The starting design is a helical minibinder of 73 residues, modelled against a bacterial RES domain-containing protein. It meets the target mainly through its fourth helix and C-terminal tail.

Target sequence: MQVWRLSKRKYALTAFSGEGTQKVGGRWTPVGFRAVYTSSSLALAALELLVHASKEEIGKGFVAVSAEVPNHLQIDEISLDPLPDNWRETPAPIILSSFGQEWLASGQTAVLSIPSAVIPAERNFLLNPQHPQFAKIAINQPEPFTFDSRLDEN

Starting binder: MSYTLKQVRDVAKEVLEDNGHAELFPVYDEEDYKEFRRKIAEQYKAEGGKRPYKDVAKETIEYVFFAEMAPAQ

Backbone model:
Amino acid sequence: MQVWRLSKRKYALTAFSGEGTQKVGGRWTPVGFRAVYTSSSLALAALELLVHASKEEIGKGFVAVSAEVPNHLQIDEISLDPLPDNWRETPAPIILSSFGQEWLASGQTAVLSIPSAVIPAERNFLLNPQHPQFAKIAINQPEPFTFDSRLDEN
Amino acid sequence: MSYTLKQVRDVAKEVLEDNGHAELFPVYDEEDYKEFRRKIAEQYKAEGGKRPYKDVAKETIEYVFFAEMAPAQ
């Protein structure tokens, strides 16, 4: 299975370190925990960035980094059913970070499947870079990525 | 109160070194330092000027650095 992450070009070599989310947190993980946020497709990864990026950021250089998750790795899943009604809000309800924290603390899998707050019918994937099986995930070479210029109009 | 671009650059170098990312220092340019300067001044004013300017500058640069590494999802 292939997962995708967009990163600013200057951070290409640390795209899968989880240091950023460790310092500032994320929708599904609290401050203090390393997690790598990826998407099921490059198109979804681009959309996830677009909903938060400024017009200045969209015009800057990015890299797309894909990774290969071996078929034999178990993937835990968060379904829509247990989520609070407001789970898609921005800023995220704090309760969402407890789902990722519990997954990280369990140590059961290197990969967690989560619904996208942007496109709920699609999945994003959290990776635990400190899980023993993370080393089995092959991170591909970064590829140059530029948003279509029509997204930077107006 | 505002730092010069040299003062911002010196603090940015310290922050990157302290976080084990000294190799990224040459990648930063004058536009990055202008953005840091603006954000430091905004944060200092938002806090009411109660903390030392250097402490606000280090925390602001560190936050921006790690926020730029983290995806928004």

All structures and binding effects here are computed, and none has been checked by experiment.

The binder's Leu24, Tyr28, Phe65, Glu68 and Met69 gather around target Tyr11. Binder Asp32 and Glu68 form salt bridges with target Lys10 and Lys8, respectively. Binder His21, Tyr63 and Phe66 meet the target helix running from Glu19 to Val24, while the tail reaches target Tyr37 and His52. Each trial edits the best design so far.

The first trial changes binder Phe65 to Ile, in the fourth helix. This variant's affinity is estimated to be higher than that of the starting design. Phenylalanine rests against target Tyr11, whereas isoleucine only grazes it. Elsewhere, binder Asn19 gains a hydrogen bond to target Lys23, and binder Met69 loses contact with target Glu19. The smaller side chain may let the binder settle differently, and Ile65 is carried forward.

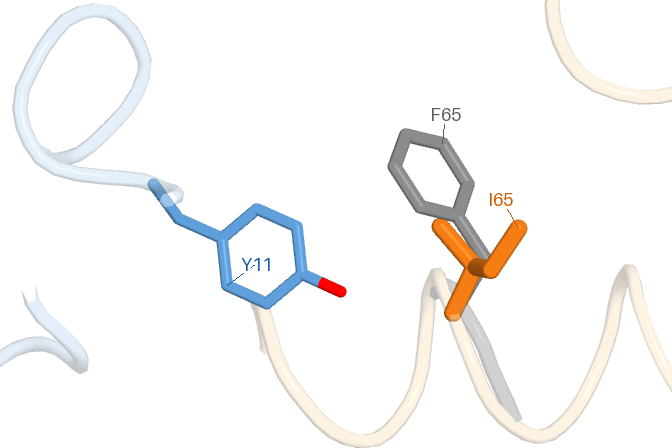
Phe65 to Ile beside target Tyr11, with the old side chain gray, the new one orange and the target's residue blue. Only one of the repeated predictions is pictured each time, with dashes for its possible hydrogen bonds; the text goes by what most predictions agree on, which may be fewer bonds.

Next come Glu68 to Tyr and Met69 to Tyr, in the same helix. The predicted affinity conferred by this pair trails far behind that of the best design so far. Glu68 had paired with target Lys8 and hydrogen-bonded to target Tyr11, whose ring Met69 also touched. The variant cannot be placed reliably. Lost charge and added bulk are both plausible causes.

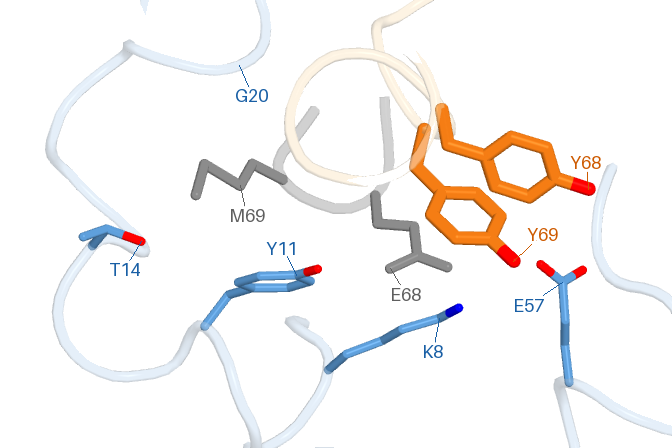
Glu68 to Tyr and Met69 to Tyr, overlaid on the earlier pose near target Lys8 and Tyr11.

Tyr28 to Glu, in a binder loop, comes with Met69 to Phe. Against the best design so far, the pair likely loses on binding. Tyr28 had leaned on target Lys10 and hydrogen-bonded to target Tyr11. The new contacts are uncertain, but glutamate lacks that broad ring, and phenylalanine may fit less easily than flexible methionine.

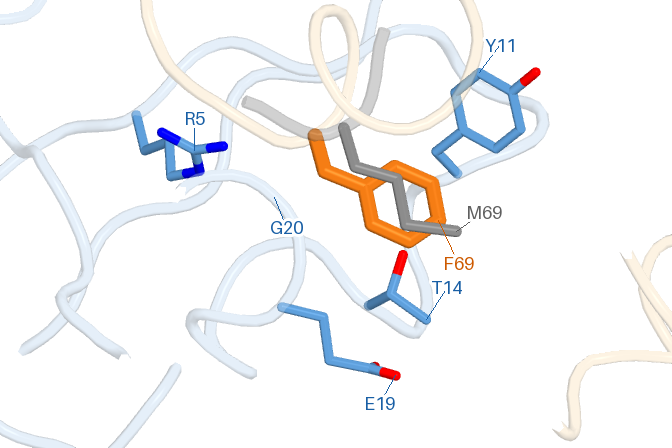
Met69 to Phe among target Arg5, Tyr11, Thr14 and Glu19.

The variant combining Glu68 to Ile and Ala70 to Gln should, by prediction, bind less tightly than the best design so far. It removes the charge facing target Lys8 and lengthens a side chain that sat against target Gly20. No dependable arrangement emerges, and either edit could be responsible.

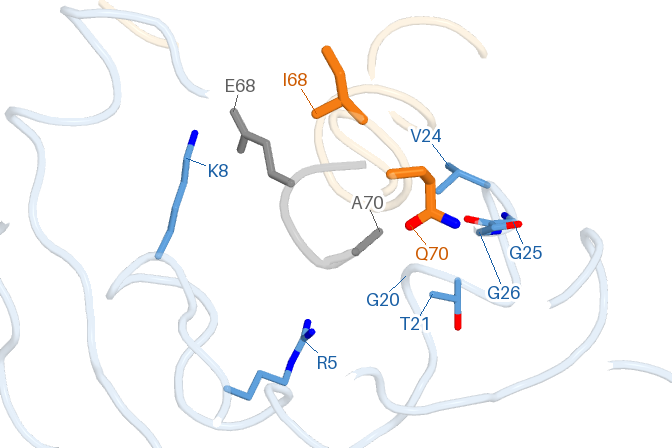
Glu68 to Ile and Ala70 to Gln, overlaid on the earlier pose near target Lys8, Gly20 and Thr21.

If I had to sum up the prediction for Ile65 to Asp with Phe66 to Leu, it'd be much worse. Phe66 had covered target Glu19, Gly20 and Lys23, while Ile65 brushed target Tyr11. The variant's position is unresolved. Aspartate puts a charge in place of a greasy side chain and is a poor helix former, while leucine offers less surface than phenylalanine.

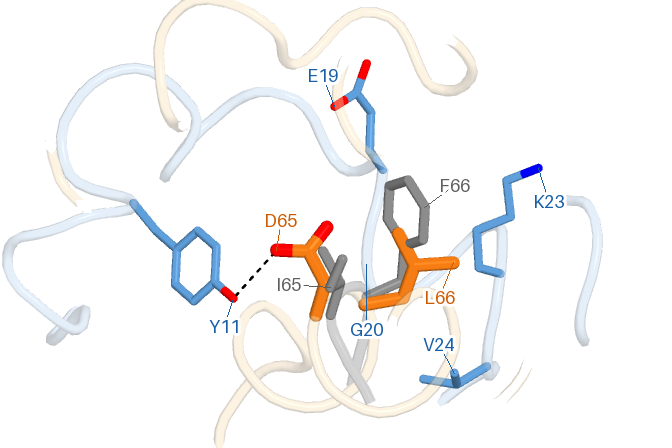
Ile65 to Asp and Phe66 to Leu near target Tyr11, Glu19 and Lys23.

With Tyr28 to Phe and, in the third helix, Asp32 to Phe, affinity is estimated to be far lower than that of the best design so far. The edits remove the hydroxyl that bonded to target Tyr11 and the carboxylate that paired with target Lys10. The model offers no trustworthy placement, but this patch seems to need polar partners.

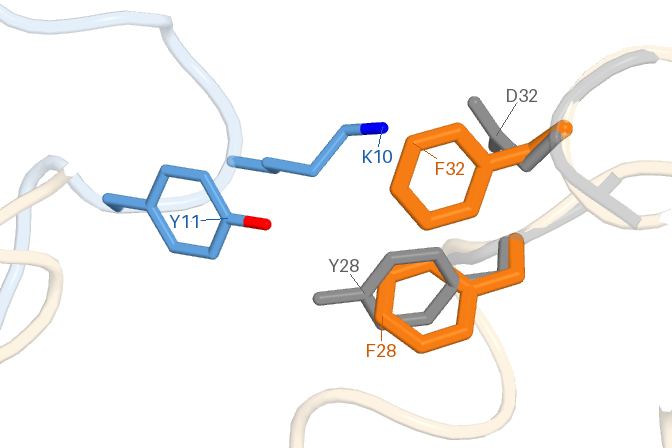
Tyr28 to Phe and Asp32 to Phe, overlaid on the earlier pose beside target Lys10 and Tyr11.

The computed affinity conferred by Tyr63 to Phe roughly equals that of the best design so far. Either ring lies against target Val24 from the fourth helix, so the hydroxyl appears dispensable. Binder Glu68 adds packing against target Lys8 without an evident benefit, and Tyr63 stays.

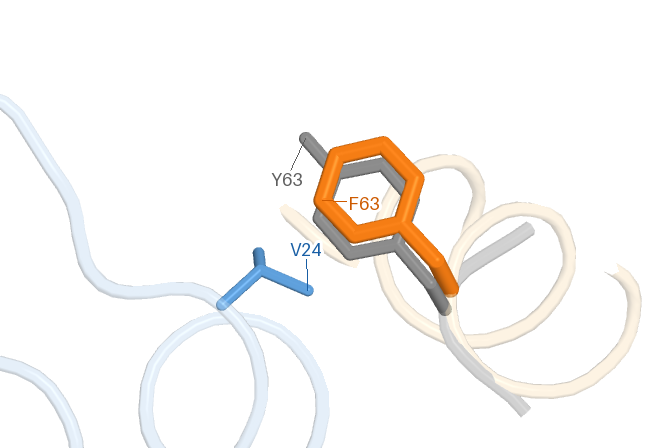
Tyr63 to Phe beside target Val24.

Against the best design so far, Asp32 to Leu likely loses on binding. Leucine is branched like aspartate but cannot form the salt bridge to target Lys10. Although the variant's contacts are unclear, this single edit suggests that the negative charge matters here.

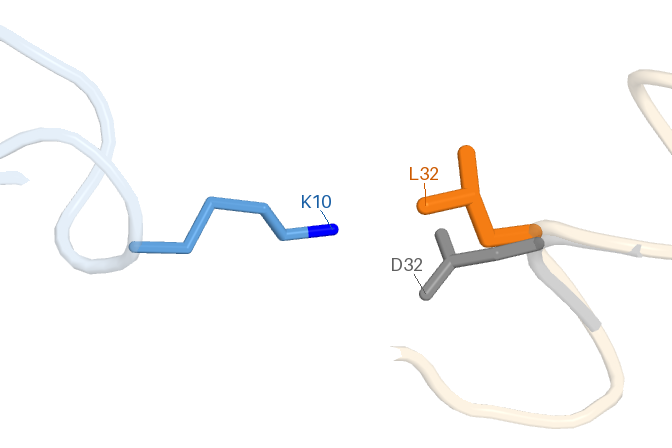
Asp32 to Leu, overlaid on the earlier pose beside target Lys10.

Ala67 to Phe, in the fourth helix, is paired with Pro71 to Ser, in the tail. This variant is expected to bind less tightly than the best design so far. Ala67 had skimmed target Val24, and Pro71 had nestled against target Thr21 and Tyr37. Without a reliable model of the complex, crowding by the ring and a looser tail are only possible explanations.

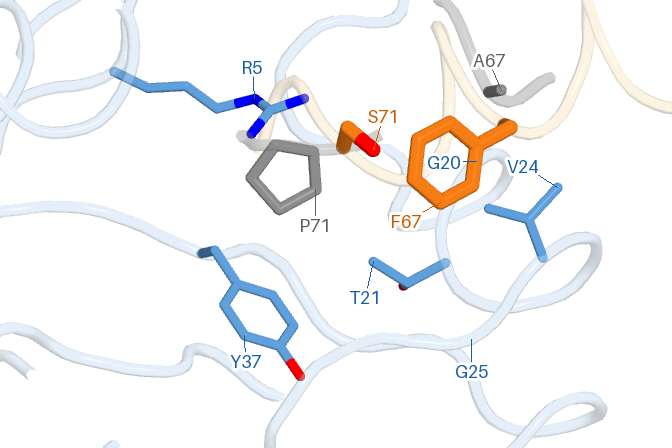
Ala67 to Phe and Pro71 to Ser, overlaid on the earlier pose near target Thr21, Val24 and Tyr37.

For His21 to Tyr, in the second helix, my one-word summary of the prediction would be worse. Both side chains hydrogen-bond to target Glu19, but only histidine also fits snugly against it. The compact ring may suit this spot better, so keeping a hydrogen bond need not mean keeping the fit.

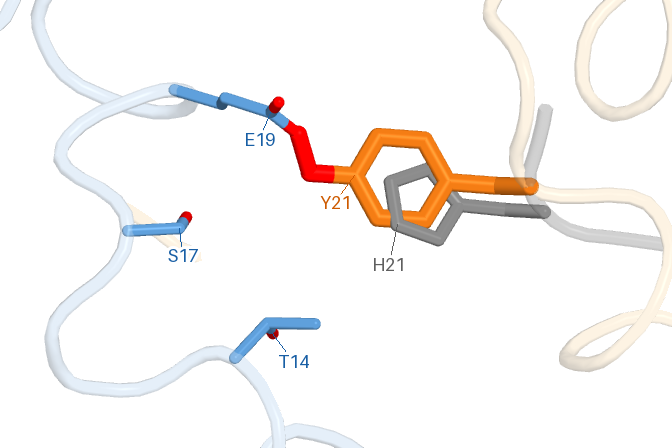
His21 to Tyr near target Thr14, Ser17 and Glu19.

Asp32 to Asn with Gln73 to Leu gives an estimated affinity far below that of the best design so far. Asparagine keeps aspartate's shape but drops the charge that attracted target Lys10. Gln73, the binder's last residue, had only light contact with target Arg27 and His52. The variant finds no clear seat. The lost salt bridge fits the other results at position 32, though the tail edit may contribute.

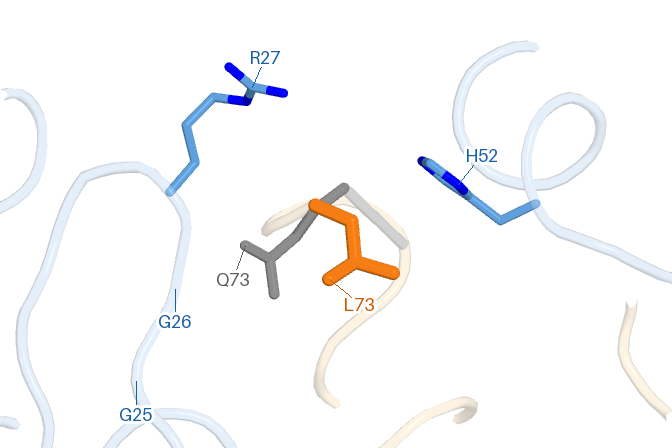
Gln73 to Leu near target Gly26, Arg27 and His52.

The predicted affinity conferred by Asn19 to Val, in the first helix, and Phe66 to Leu about matches that of the best design so far. Val19 gives up the hydrogen bond to target Lys23 and just reaches target Glu19. Leu66 retains contact with target Lys23 but not Glu19 or Gly20, and binder Tyr63 now meets that lysine too, perhaps compensating. Neither edit is kept. Leucine's acceptability here hints that Asp65 was the larger problem in the earlier pairing.

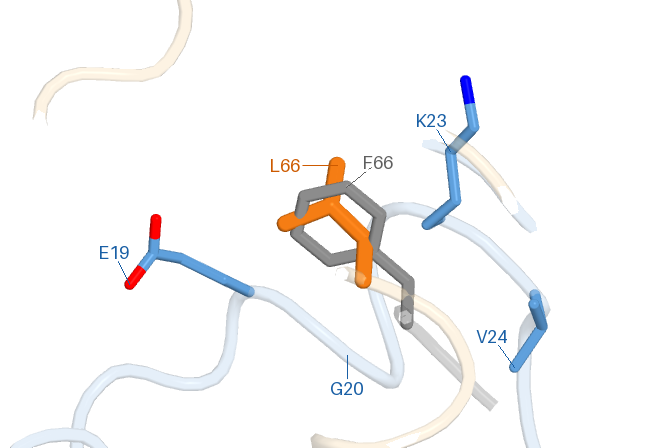
Phe66 to Leu beside target Glu19, Gly20, Lys23 and Val24.

Ala70 to Ile likely loses on binding against the best design so far. Alanine's methyl group sat against target Gly20, where the lack of a side chain allows a close approach. The new geometry is uncertain, but isoleucine may be too bulky, as glutamine may have been.

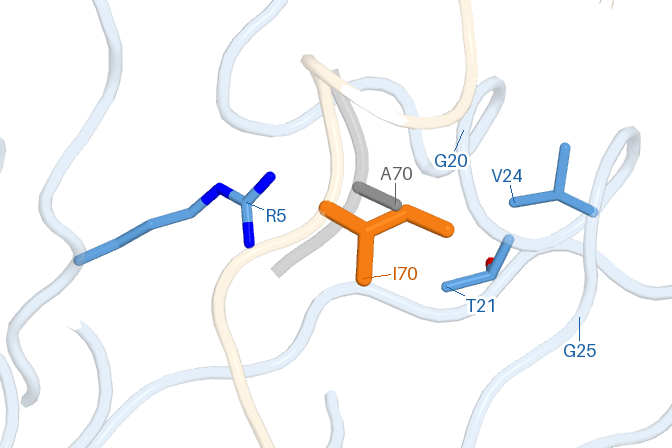
Ala70 to Ile near target Arg5, Gly20 and Thr21.

The Glu35 to Lys variant is predicted to bind more tightly than the best design so far. In the third helix, Glu35 had no consistent target contact. The lysine lies near target Lys8, a like charge, so the modelled contacts do not explain the gain. Lys35 is carried forward.

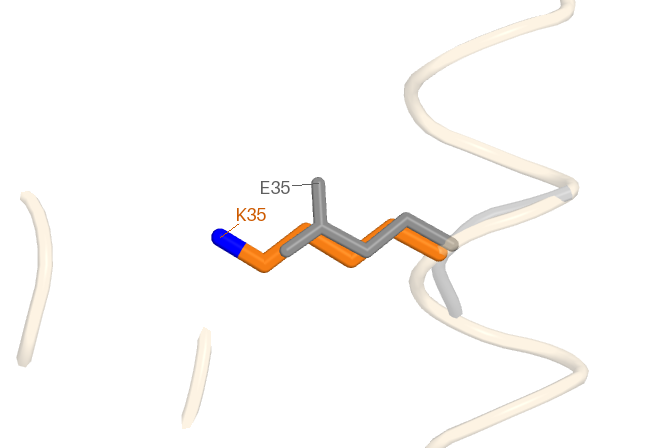
Glu35 to Lys, with no target residue close enough to be drawn.

If I had to sum up Glu68 to Ile on its own, the predicted verdict would be much worse. Glutamate had lain against target Lys8 and Tyr11, forming a salt bridge with the first and a hydrogen bond with the second. Isoleucine can make neither bond, and no convincing complex results. This points to the carboxylate as an anchor.

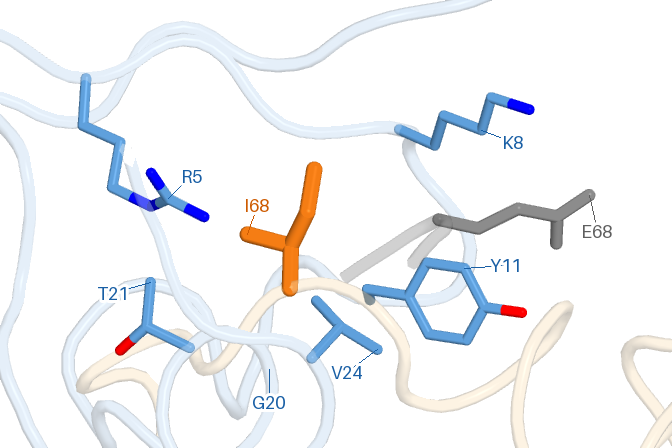
Glu68 to Ile, overlaid on the earlier pose near target Arg5, Lys8 and Tyr11.

Val27 to Glu, in the second helix, comes with Glu31 to Ser, in the third. The variant's affinity is estimated to be far higher than that of the best design so far. Glu27 keeps valine's contact with target Lys10, while Ser31 hydrogen-bonds to target Lys60 from a position that had no steady partner. Binder Glu68 also ends up near the like-charged target Glu57. An acid beside the target's basic loop and the new hydrogen bond may both help, and both edits are carried forward.

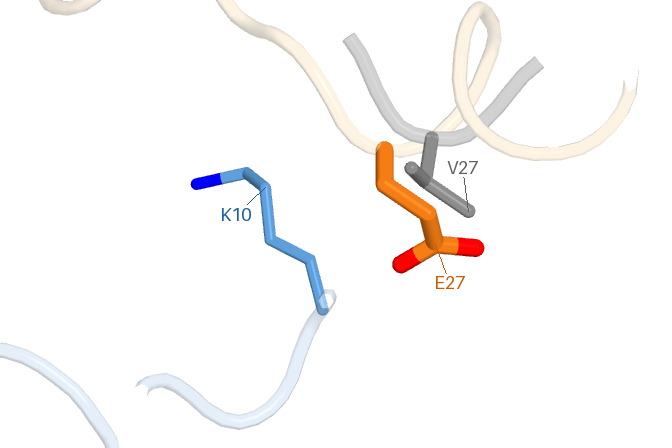
Val27 to Glu beside target Lys10.

Ala70 to Gly and Pro71 to Asn alter the junction of the fourth helix and tail. The computed affinity they confer exceeds that of the best design so far. Ala70 had rested on target Gly20 and Thr21, and Pro71 had scarcely reached target Arg5. Now the Gly70 backbone hydrogen-bonds to target Arg5, and Asn71 bonds to the backbone of target Leu6. Binder Met69 gains contact with target Glu19 and Gly20, as does binder Lys35 with target Glu57. Added flexibility may let the junction meet the target's strand, and the pair is kept.

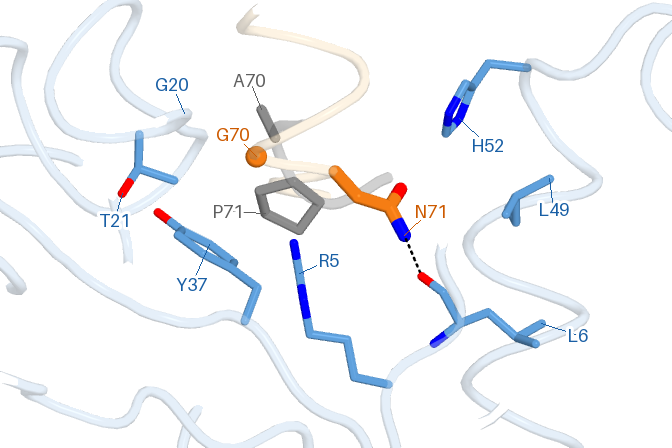
Ala70 to Gly and Pro71 to Asn near target Arg5, Leu6, Gly20 and Thr21.

The best design overall combines Val27 to Glu, Glu31 to Ser, Glu35 to Lys, Phe65 to Ile, Ala70 to Gly and Pro71 to Asn.

Final binder: MSYTLKQVRDVAKEVLEDNGHAELFPEYDESDYKKFRRKIAEQYKAEGGKRPYKDVAKETIEYVIFAEMGNAQ

It is predicted to bind far better than the start, with a confidently modelled interface. In this model, binder Glu27 forms a salt bridge with target Arg9, and binder Lys35 forms one with target Glu57. Binder Ser31 now lies against target Glu56, so its earlier hydrogen bond may not be essential.

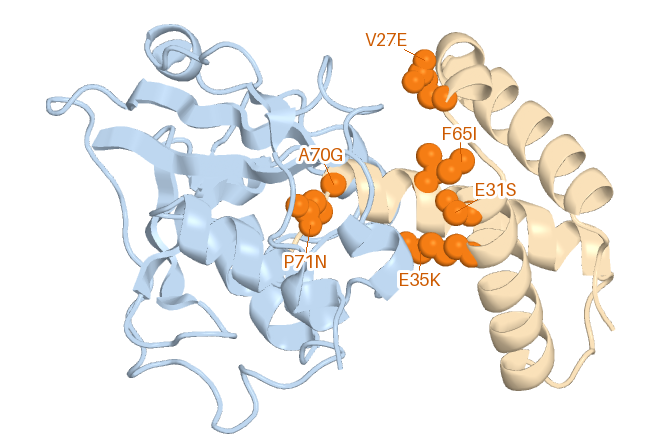
The final complex, with the target pale blue, the binder pale orange and side chains that differ from the start as orange spheres.

For this target, the predictions favor acidic side chains at binder positions 27, 32 and 68, facing target Arg9, Lys10 and Lys8. Single edits support Asp32 and Glu68 most directly. Around target Tyr11, they favor keeping binder Tyr28 and Met69, though these were only changed alongside other residues, and they prefer isoleucine to phenylalanine at 65. Along the target helix, binder His21 is favored over tyrosine, while positions 63 and 66 appear to tolerate some hydrophobic alternatives.

The predictions also favor lysine at binder position 35, serine at 31 together with Glu27, and a Gly70–Asn71 junction that can hydrogen-bond to the target's strand. They argue against removing the charge at 32 or 68 and against bulk at 70, and, less certainly, against aspartate at 65 or aromatic rings at 67 and 69.